The surface our binder covers is a patch of beta strands rich in aromatic and other hydrophobic side chains, bordered by a loop that carries an arginine and a glutamine. It belongs to a RusA family crossover junction endodeoxyribonuclease from Burkholderiaceae.

Here is the target: MTARDMFSPSQTGLSQFIVLPLPPSVNTYWRKSPHGMYITQQGKDFRLQVAEIVAERQCLKFGTKRLFMAVRLCMRDKRASDLDNRMKALLDALEHAGVFDNDEQIDELTILRGPIVKGGECYVMISEREQ

And here is our starting nanobody: QVQLVESGGGLVQAGGSLRLSCAASGFTISKNVAGWYRQAPGKEREFVAAISGSGVFSYYADSVKGRFTISRDNAKNTVYLQMNSLKPEDTAVYYCAVGRGGVLNPRNEDAYWGQGTQVTVSS

Structure prediction before any mutation:
């Protein structure tokens, strides 16, 4: 038994802090068509931005590890905006960029609202969980 | 040219406090994520705390939450770690790190890293 096992089972492995653009809401990320659901241009742009950050900064790739994730969403203005409406886009983009293999790997997810930031911003902490 | 210099480490009894400083030179850090990591002998660097460039968002490892406070003074180009209620398991070399492009992790080769300052907590 390691000291890690005794003290903090929820955060015992590698962790990574990432600053990302504000994810689009689910209402603007997907579009319905006769052939099913399609990602919008706004969604494609977000995916690309995330992929570029992941590649350029040599972000950790967690494979199939069980994960803890904390997110702070900083909206671009004070208009009403739900926190959870942006999580689908965020998780999809991180998965597509290969940060993790499947978002079902996330066993604990915390989402908090941050202050207003011009253009919006998103802070993400991803950590391996002991399992 | 670019340097991060940690200071404020030392020997302290359990229950005591220390304040670490990380002064940056040759580079303005006010727009960058900064953080503290620690490494005990034979272990990988462990995340302690991170703070956004503006100081608006900070995040802590569970093992230090409530005891440690990260802060920054962008006018002095400096990041701090206030460590209270210290325990023997907090004994480690503490490293300051400043990410580039907003990413910080313990294996990040394009981040700036300090040389470390020893913190030793005796019972």
């Amino acid at each position: 038994m390691t000291a890690r096992d005794m003290f903090s089972p929820s955060q015992t492995g590698l962790s990574q802090f990432i600053v990302l653009p504000l994810p689009p809401s689910v209402n603007t990320y997907w579009r319905k068509s006769p052939h099913g659901m399609y990602i919008t241009q706004q969604g494609k742009d977000f995916r690309l931005q995330v992929a570029e950050i992941v590649a350029e900064r040599q972000c950790l790739k967690f494979g199939t590890k069980r994960l803890f994730m904390a997110v702070r969403l900083c909206m671009r203005d004070k208009r009403a905006s739900d926190l959870d409406n942006r999580m689908k886009a965020l998780l999809d983009a991180l998965e597509h960029a290969g940060v993790f293999d499947n978002d079902e790997q996330i066993d604990e997810l915390t989402i908090l609202r941050g202050p207003i930031v011009k253009g919006g911003e998103c802070y993400v902490m991803i950590s391996e969980r002991e399992q | 040219q670019v340097q991060l210099v940690e200071s404020g480490g030392g020997l302290v009894q359990a229950g005591g406090s220390l304040r670490l400083s990380c002064a940056a030179s040759g580079f303005t850090i006010s727009k960058n994520v900064a953080g503290w990591y620690r490494q005990a002998p034979g272990k990988e660097r462990e995340f302690v705390a991170a703070i956004s460039g503006s100081g608006v968002f900070s995040y802590y490892a569970d093992s230090v939450k409530g005891r440690f406070t990260i802060s920054r003074d962008n006018a002095k180009n400096t990041v701090y770690l206030q460590m209270n209620s210290l325990k023997p398991e907090d004994t480690a070399v503490y490293y300051c790190a400043v990410g580039r492009g907003g990413v910080l992790n313990p294996r990040n080769e394009d981040a700036y890293w300090g040389q470390g300052t020893q913190v030793t907590v005796s019972s």

Every structure, and every gain or loss I describe, is a computational estimate rather than a measurement. Numbering runs sequentially along each chain, with no antibody scheme.

At the outset, the binder's CDR1 and CDR2 loops lie over target F17, with CDR2 also reaching Y123 and M125. CDR3 pairs its backbone with target F17 and V19 and meets the target loop from R57 to L60. All replacements are in the binder, and each mutant is judged against the parent sequence, the best design so far.

We begin with Y59->F + D110->G, which is less likely to bind, by the model. Without its hydroxyl, the ring at 59 trades target A70 for F17 and Y123, while glycine gives up a salt bridge to target R57. Either could be responsible, and we keep neither.

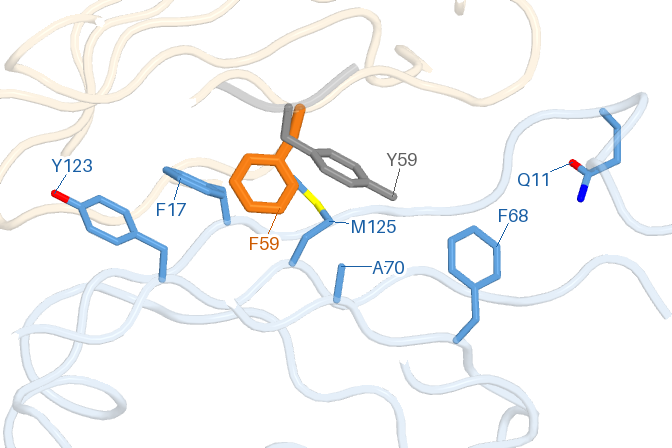
Y59->F near target F17, A70, Y123 and M125, with the old side chain gray, the new one orange and target residues blue. These views use one predicted model apiece and draw its polar contacts as dashes; some don't hold up in repeat predictions, and the text doesn't count them.

With V33->I + E109->T, the model finds binding more likely. Isoleucine keeps the contact with target F17 and adds a carbon. Glutamate only grazed target Q58, whereas the shorter threonine hydrogen-bonds to it through both backbone and side chain, a plausible source of the gain. This becomes the parent sequence.

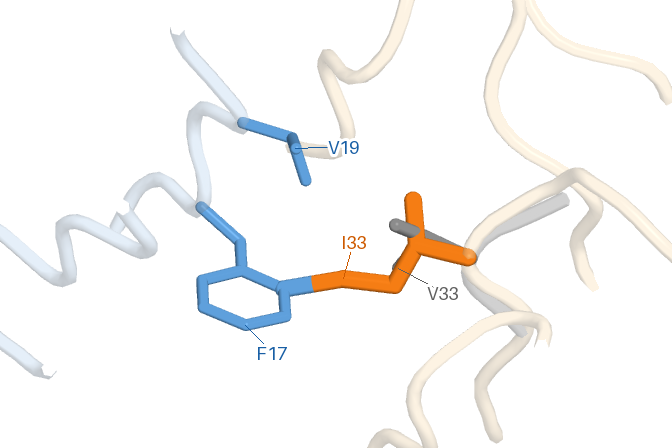
V33->I beside target F17 and V19.

The mutant G53->S + D110->L is more likely to bind, by the model. Serine makes two hydrogen bonds to target Y123, which glycine hardly reached. Leucine gives up the salt bridge and lies against target R57 and Q58, whose side chains have nonpolar stems beneath their polar tips. Both replacements join the parent sequence.

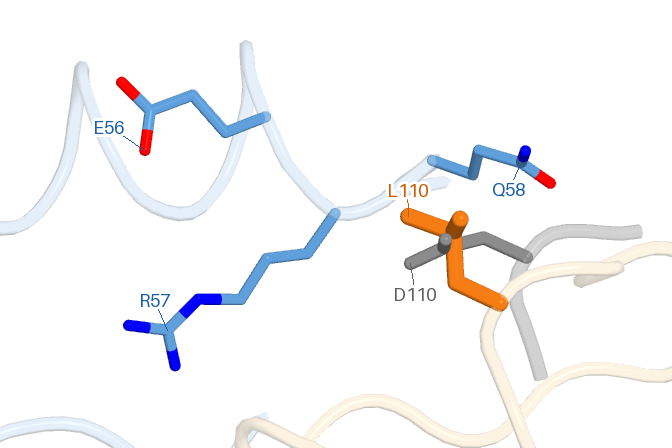
D110->L beside target E56, R57 and Q58.

For L104->I + L110->N, predicted binding is far less likely. Isoleucine keeps the backbone bond to target F17 but loses the packing, and the polar asparagine scarcely reaches target R57 and Q58. Losing two nonpolar contacts may explain the drop. The parent sequence stays.

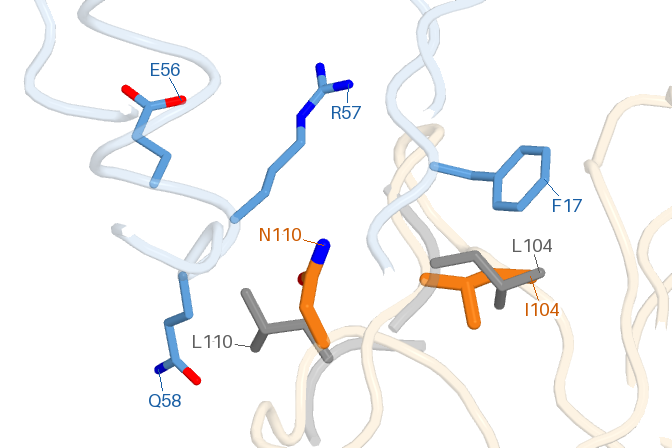
L104->I + L110->N with target F17, R57 and Q58.

F57->Y + R107->K makes binding much less likely in the model. Binder F57 nestled among target R72, C74, P115 and Y123; tyrosine retains only R72, suggesting that its hydroxyl fits poorly there. Lysine keeps target L60 and adds L14, so suspicion falls mainly on the tyrosine. Neither is kept.

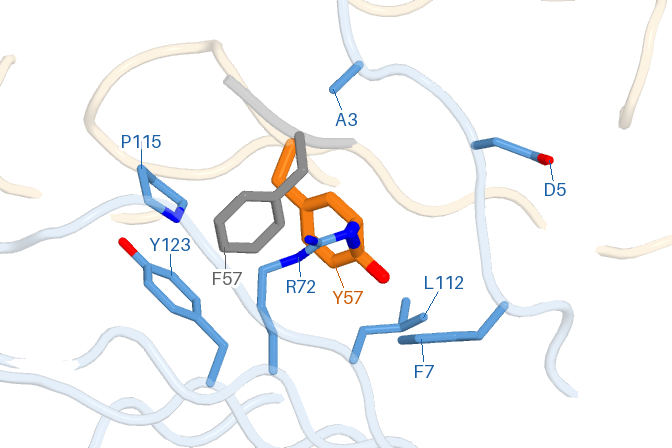
F57->Y near target R72, P115 and Y123.

Now take Y59->T + L104->F, which the model rates far less likely to bind. Phenylalanine preserves both of leucine's interactions with target F17. The small threonine, however, cannot span target F17 and M125 as tyrosine did, and binder S53 loses its backbone bond to target Y123. We discard the pair.

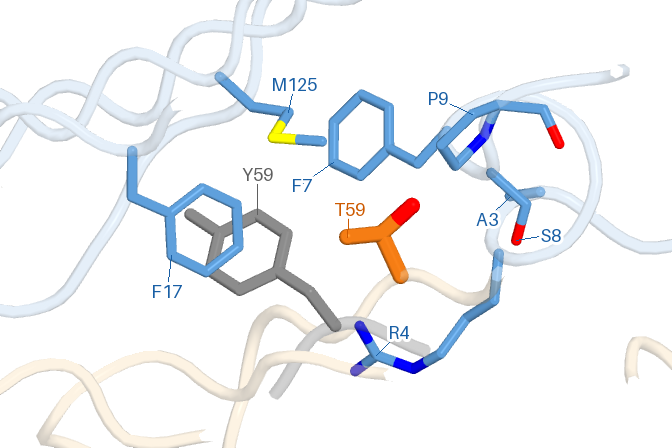
Y59->T near target F7, F17 and M125.

After V103->M + N108->S, the computed likelihood of binding falls sharply. Methionine adds contacts with target Q16 and I18, but serine, perhaps too short, loses asparagine's hydrogen bonds to the backbone of target R57 and Q58. The binder shifts, and its S53 loses both bonds to target Y123. The parent sequence stands.

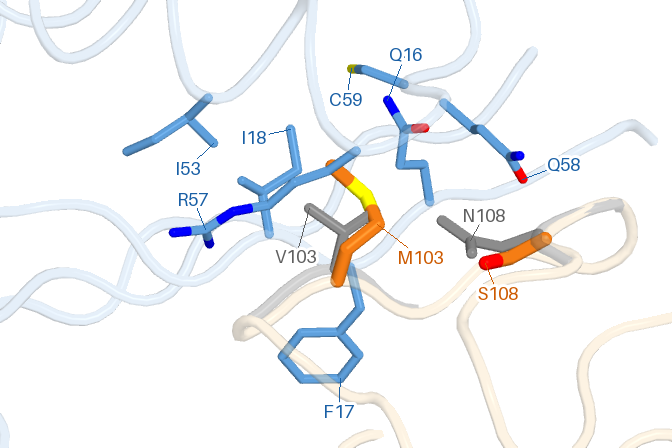
V103->M + N108->S with target Q16, I18, R57, Q58 and C59.

Y59->L + G102->Q is also far less likely to bind, by the model. Glutamine keeps the backbone pairing with target V19 and adds packing there. Leucine holds target M125 but lets go of F17, as does binder F47, so the hydrophobic patch may be less well covered. We keep neither.

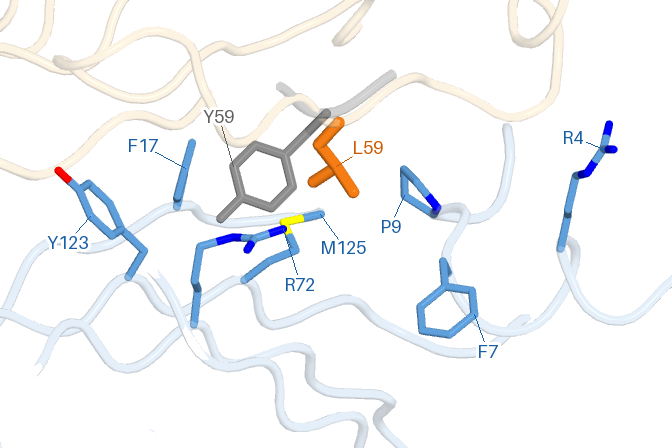
Y59->L near target F17, Y123 and M125.

The model judges F57->L + T109->V much less likely to bind. Leucine reaches target R72 and Y123 but misses C74 and P115, which the ring touched. Valine has threonine's shape without its hydroxyl, and both hydrogen bonds to target Q58 give way to simple contact. Both are set aside.

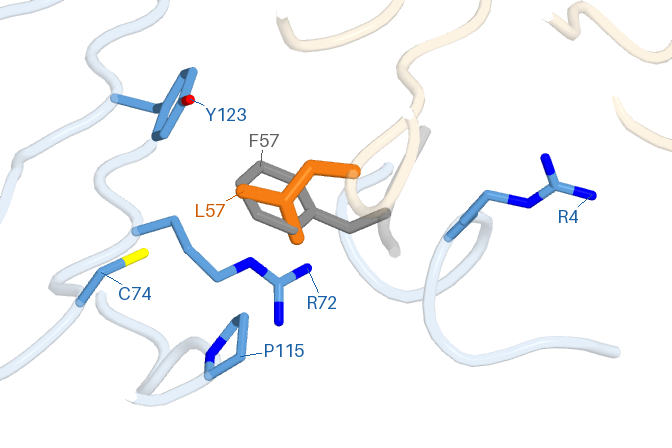
F57->L among target R72, C74, P115 and Y123.

With S58->T + L110->D, modelled binding becomes less likely. Binder position 58 loses only a glancing contact with target A3. Aspartate restores the salt bridge to target R57, but leucine's packing goes, and binder R100 sits near that arginine's like charge. The salt bridge apparently does not cover the losses, so the parent sequence stays.

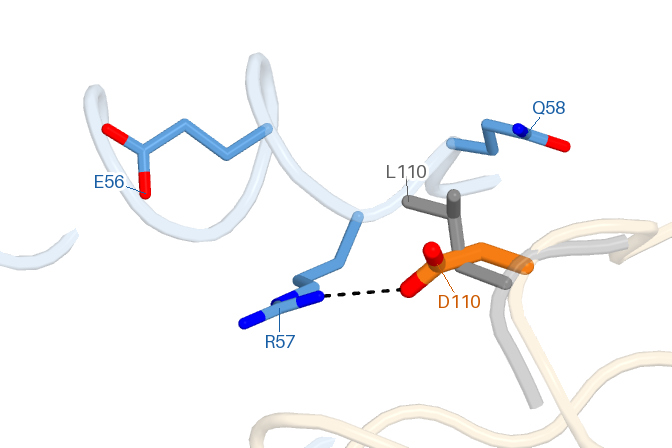
L110->D beside target E56, R57 and Q58.

Next is V56->G + G101->L, more likely to bind according to the model. Leucine keeps the backbone hydrogen bond to target R57 and adds a side chain to rest against it. Glycine gives up contact with target P115 and brushes D5, perhaps letting CDR2 settle against the target's N-terminal stretch. This is our new parent sequence.

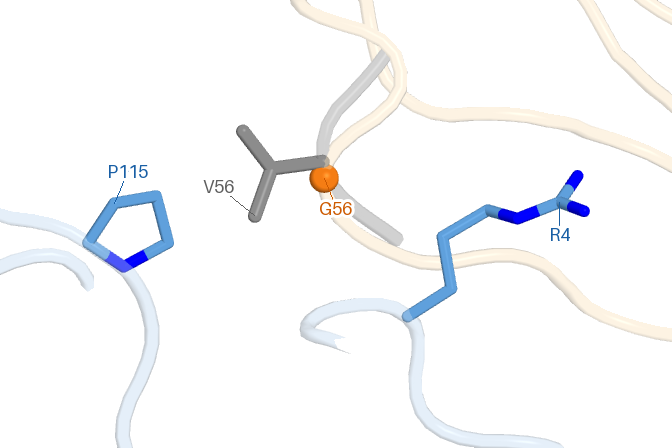
V56->G near target R4 and P115.

Y59->R + N108->L is far less likely to bind, by the model, and is dropped. Tyrosine lay against target F7, F17 and M125, and asparagine bonded to the backbone of target R57 and Q58. Putting charge on a greasy patch and removing a hydrogen-bonding group could both hurt, but the mutant cannot be placed reliably, so we have no new contacts to inspect.

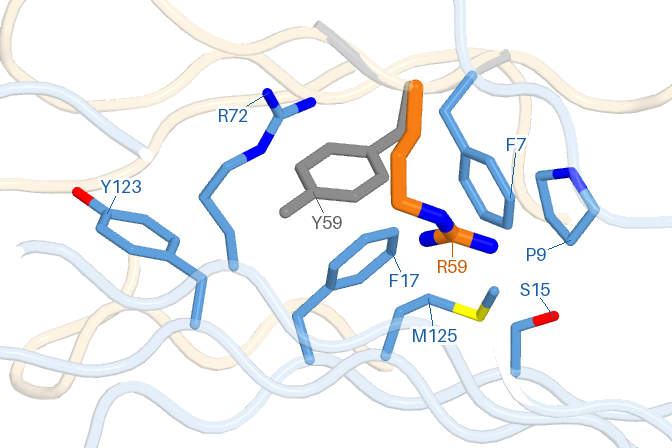
Y59->R laid onto the parent's pose, near target F7, F17 and M125.

For G56->T + S58->H, the model finds binding less likely. Binder S58 paired its backbone with target D5; histidine has no lasting contact, and threonine only skims target P115. The lost pairing may be the cost, and we keep the parent sequence.

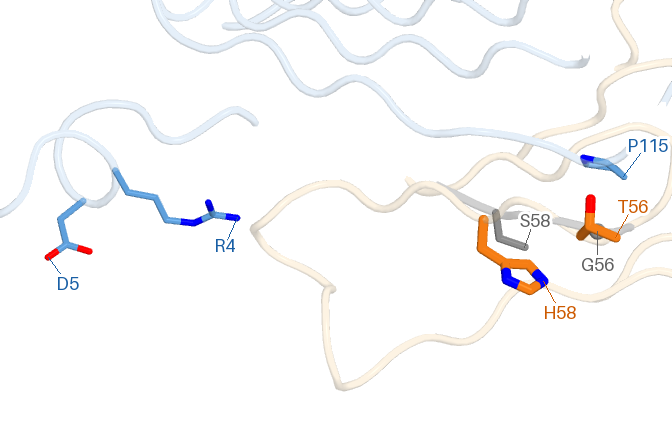
G56->T + S58->H with target R4, D5 and P115.

G56->V + S58->T likewise lowers the predicted chance of binding. The backbone bond to target D5 disappears again, and valine does not regain its earlier hold on target P115. This turn seems to prefer small residues. Neither replacement stays.

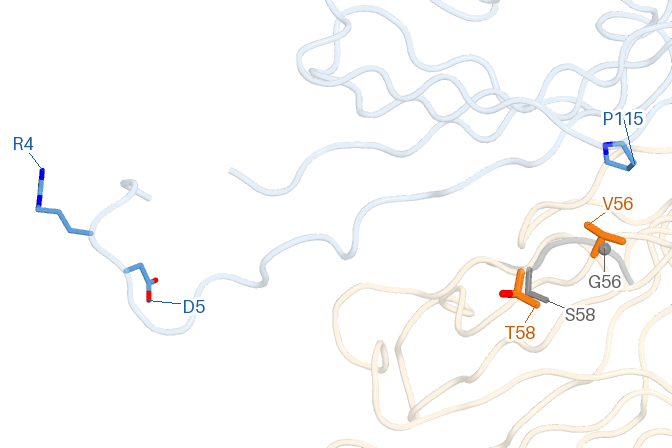
G56->V + S58->T with target R4, D5 and P115.

Consider S58->D + V103->N, which is much less likely to bind in the model. Asparagine keeps valine's contacts with target R57 and C59 and adds a hydrogen bond to Q16. But aspartate loses the backbone bond to target D5, possibly through repulsion between the acids. The binder moves, its S53 loses both bonds to target Y123, and we discard the mutant.

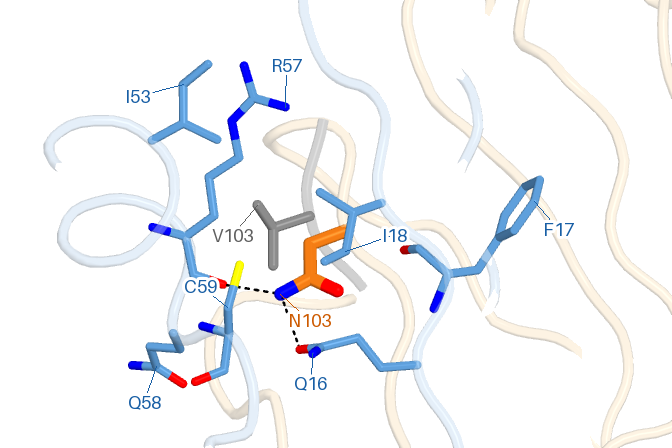
V103->N near target Q16, R57 and C59.

With I33->F + Y59->T, computed binding is far less likely. Phenylalanine adds target I18 to isoleucine's contacts, while threonine loses target F7 and M125. The binder repositions, and its F57 leaves target C74 and P115. Extra bulk at one site seems not to make up for a missing ring at the other. The parent sequence holds.

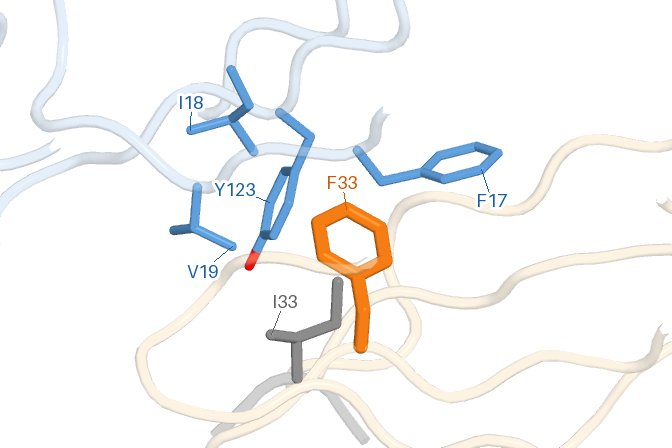
I33->F beside target F17, I18, V19 and Y123.

G56->S + L110->I is less likely to bind, by the model. Serine brushes target P115 instead of D5, and isoleucine still rests on target R57 and Q58. The binder shifts, but these contacts do not really explain the decline. Neither is kept.

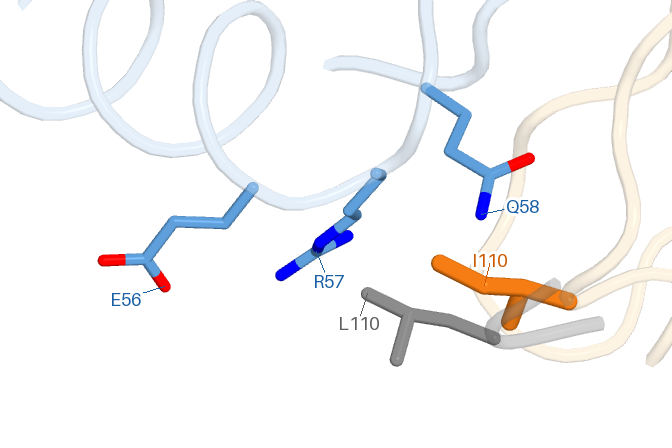
L110->I beside target E56, R57 and Q58.

The best design overall carries V33->I + G53->S + V56->G + G101->L + E109->T + D110->L, and the model rates it far more likely to bind than the start. Its replacements arrive in pairs, so their individual shares are unknown.

Its sequence is: QVQLVESGGGLVQAGGSLRLSCAASGFTISKNIAGWYRQAPGKEREFVAAISSSGGFSYYADSVKGRFTISRDNAKNTVYLQMNSLKPEDTAVYYCAVGRLGVLNPRNTLAYWGQGTQVTVSS

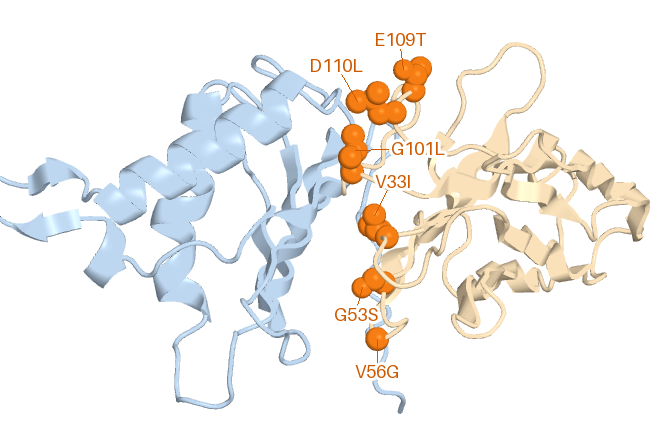
The final complex, with the target pale blue, the binder pale orange and side chains that differ from the start as orange spheres.

So what does this target want? Over its F17, Y123 and M125, the predictions favor hydrophobic cover from binder I33, F57 and Y59, with S53 supplying hydrogen bonds. They favor small residues at binder 56 and 58, beside the target's N-terminal stretch, which framework Y60, D62 and K65 also engage.

In CDR3, they favor backbone pairing from G102 and L104 to the target strand, aliphatic side chains at 101, 103 and 110 around target R57, and neutral hydrogen-bonding residues at 108 and 109 facing target R57 and Q58. With the caution that every change has a partner, they argue against altering the rings at binder 57 and 59, enlarging 56 or 58, making 110 polar, or giving up the hydrogen bonds at 108 and 109.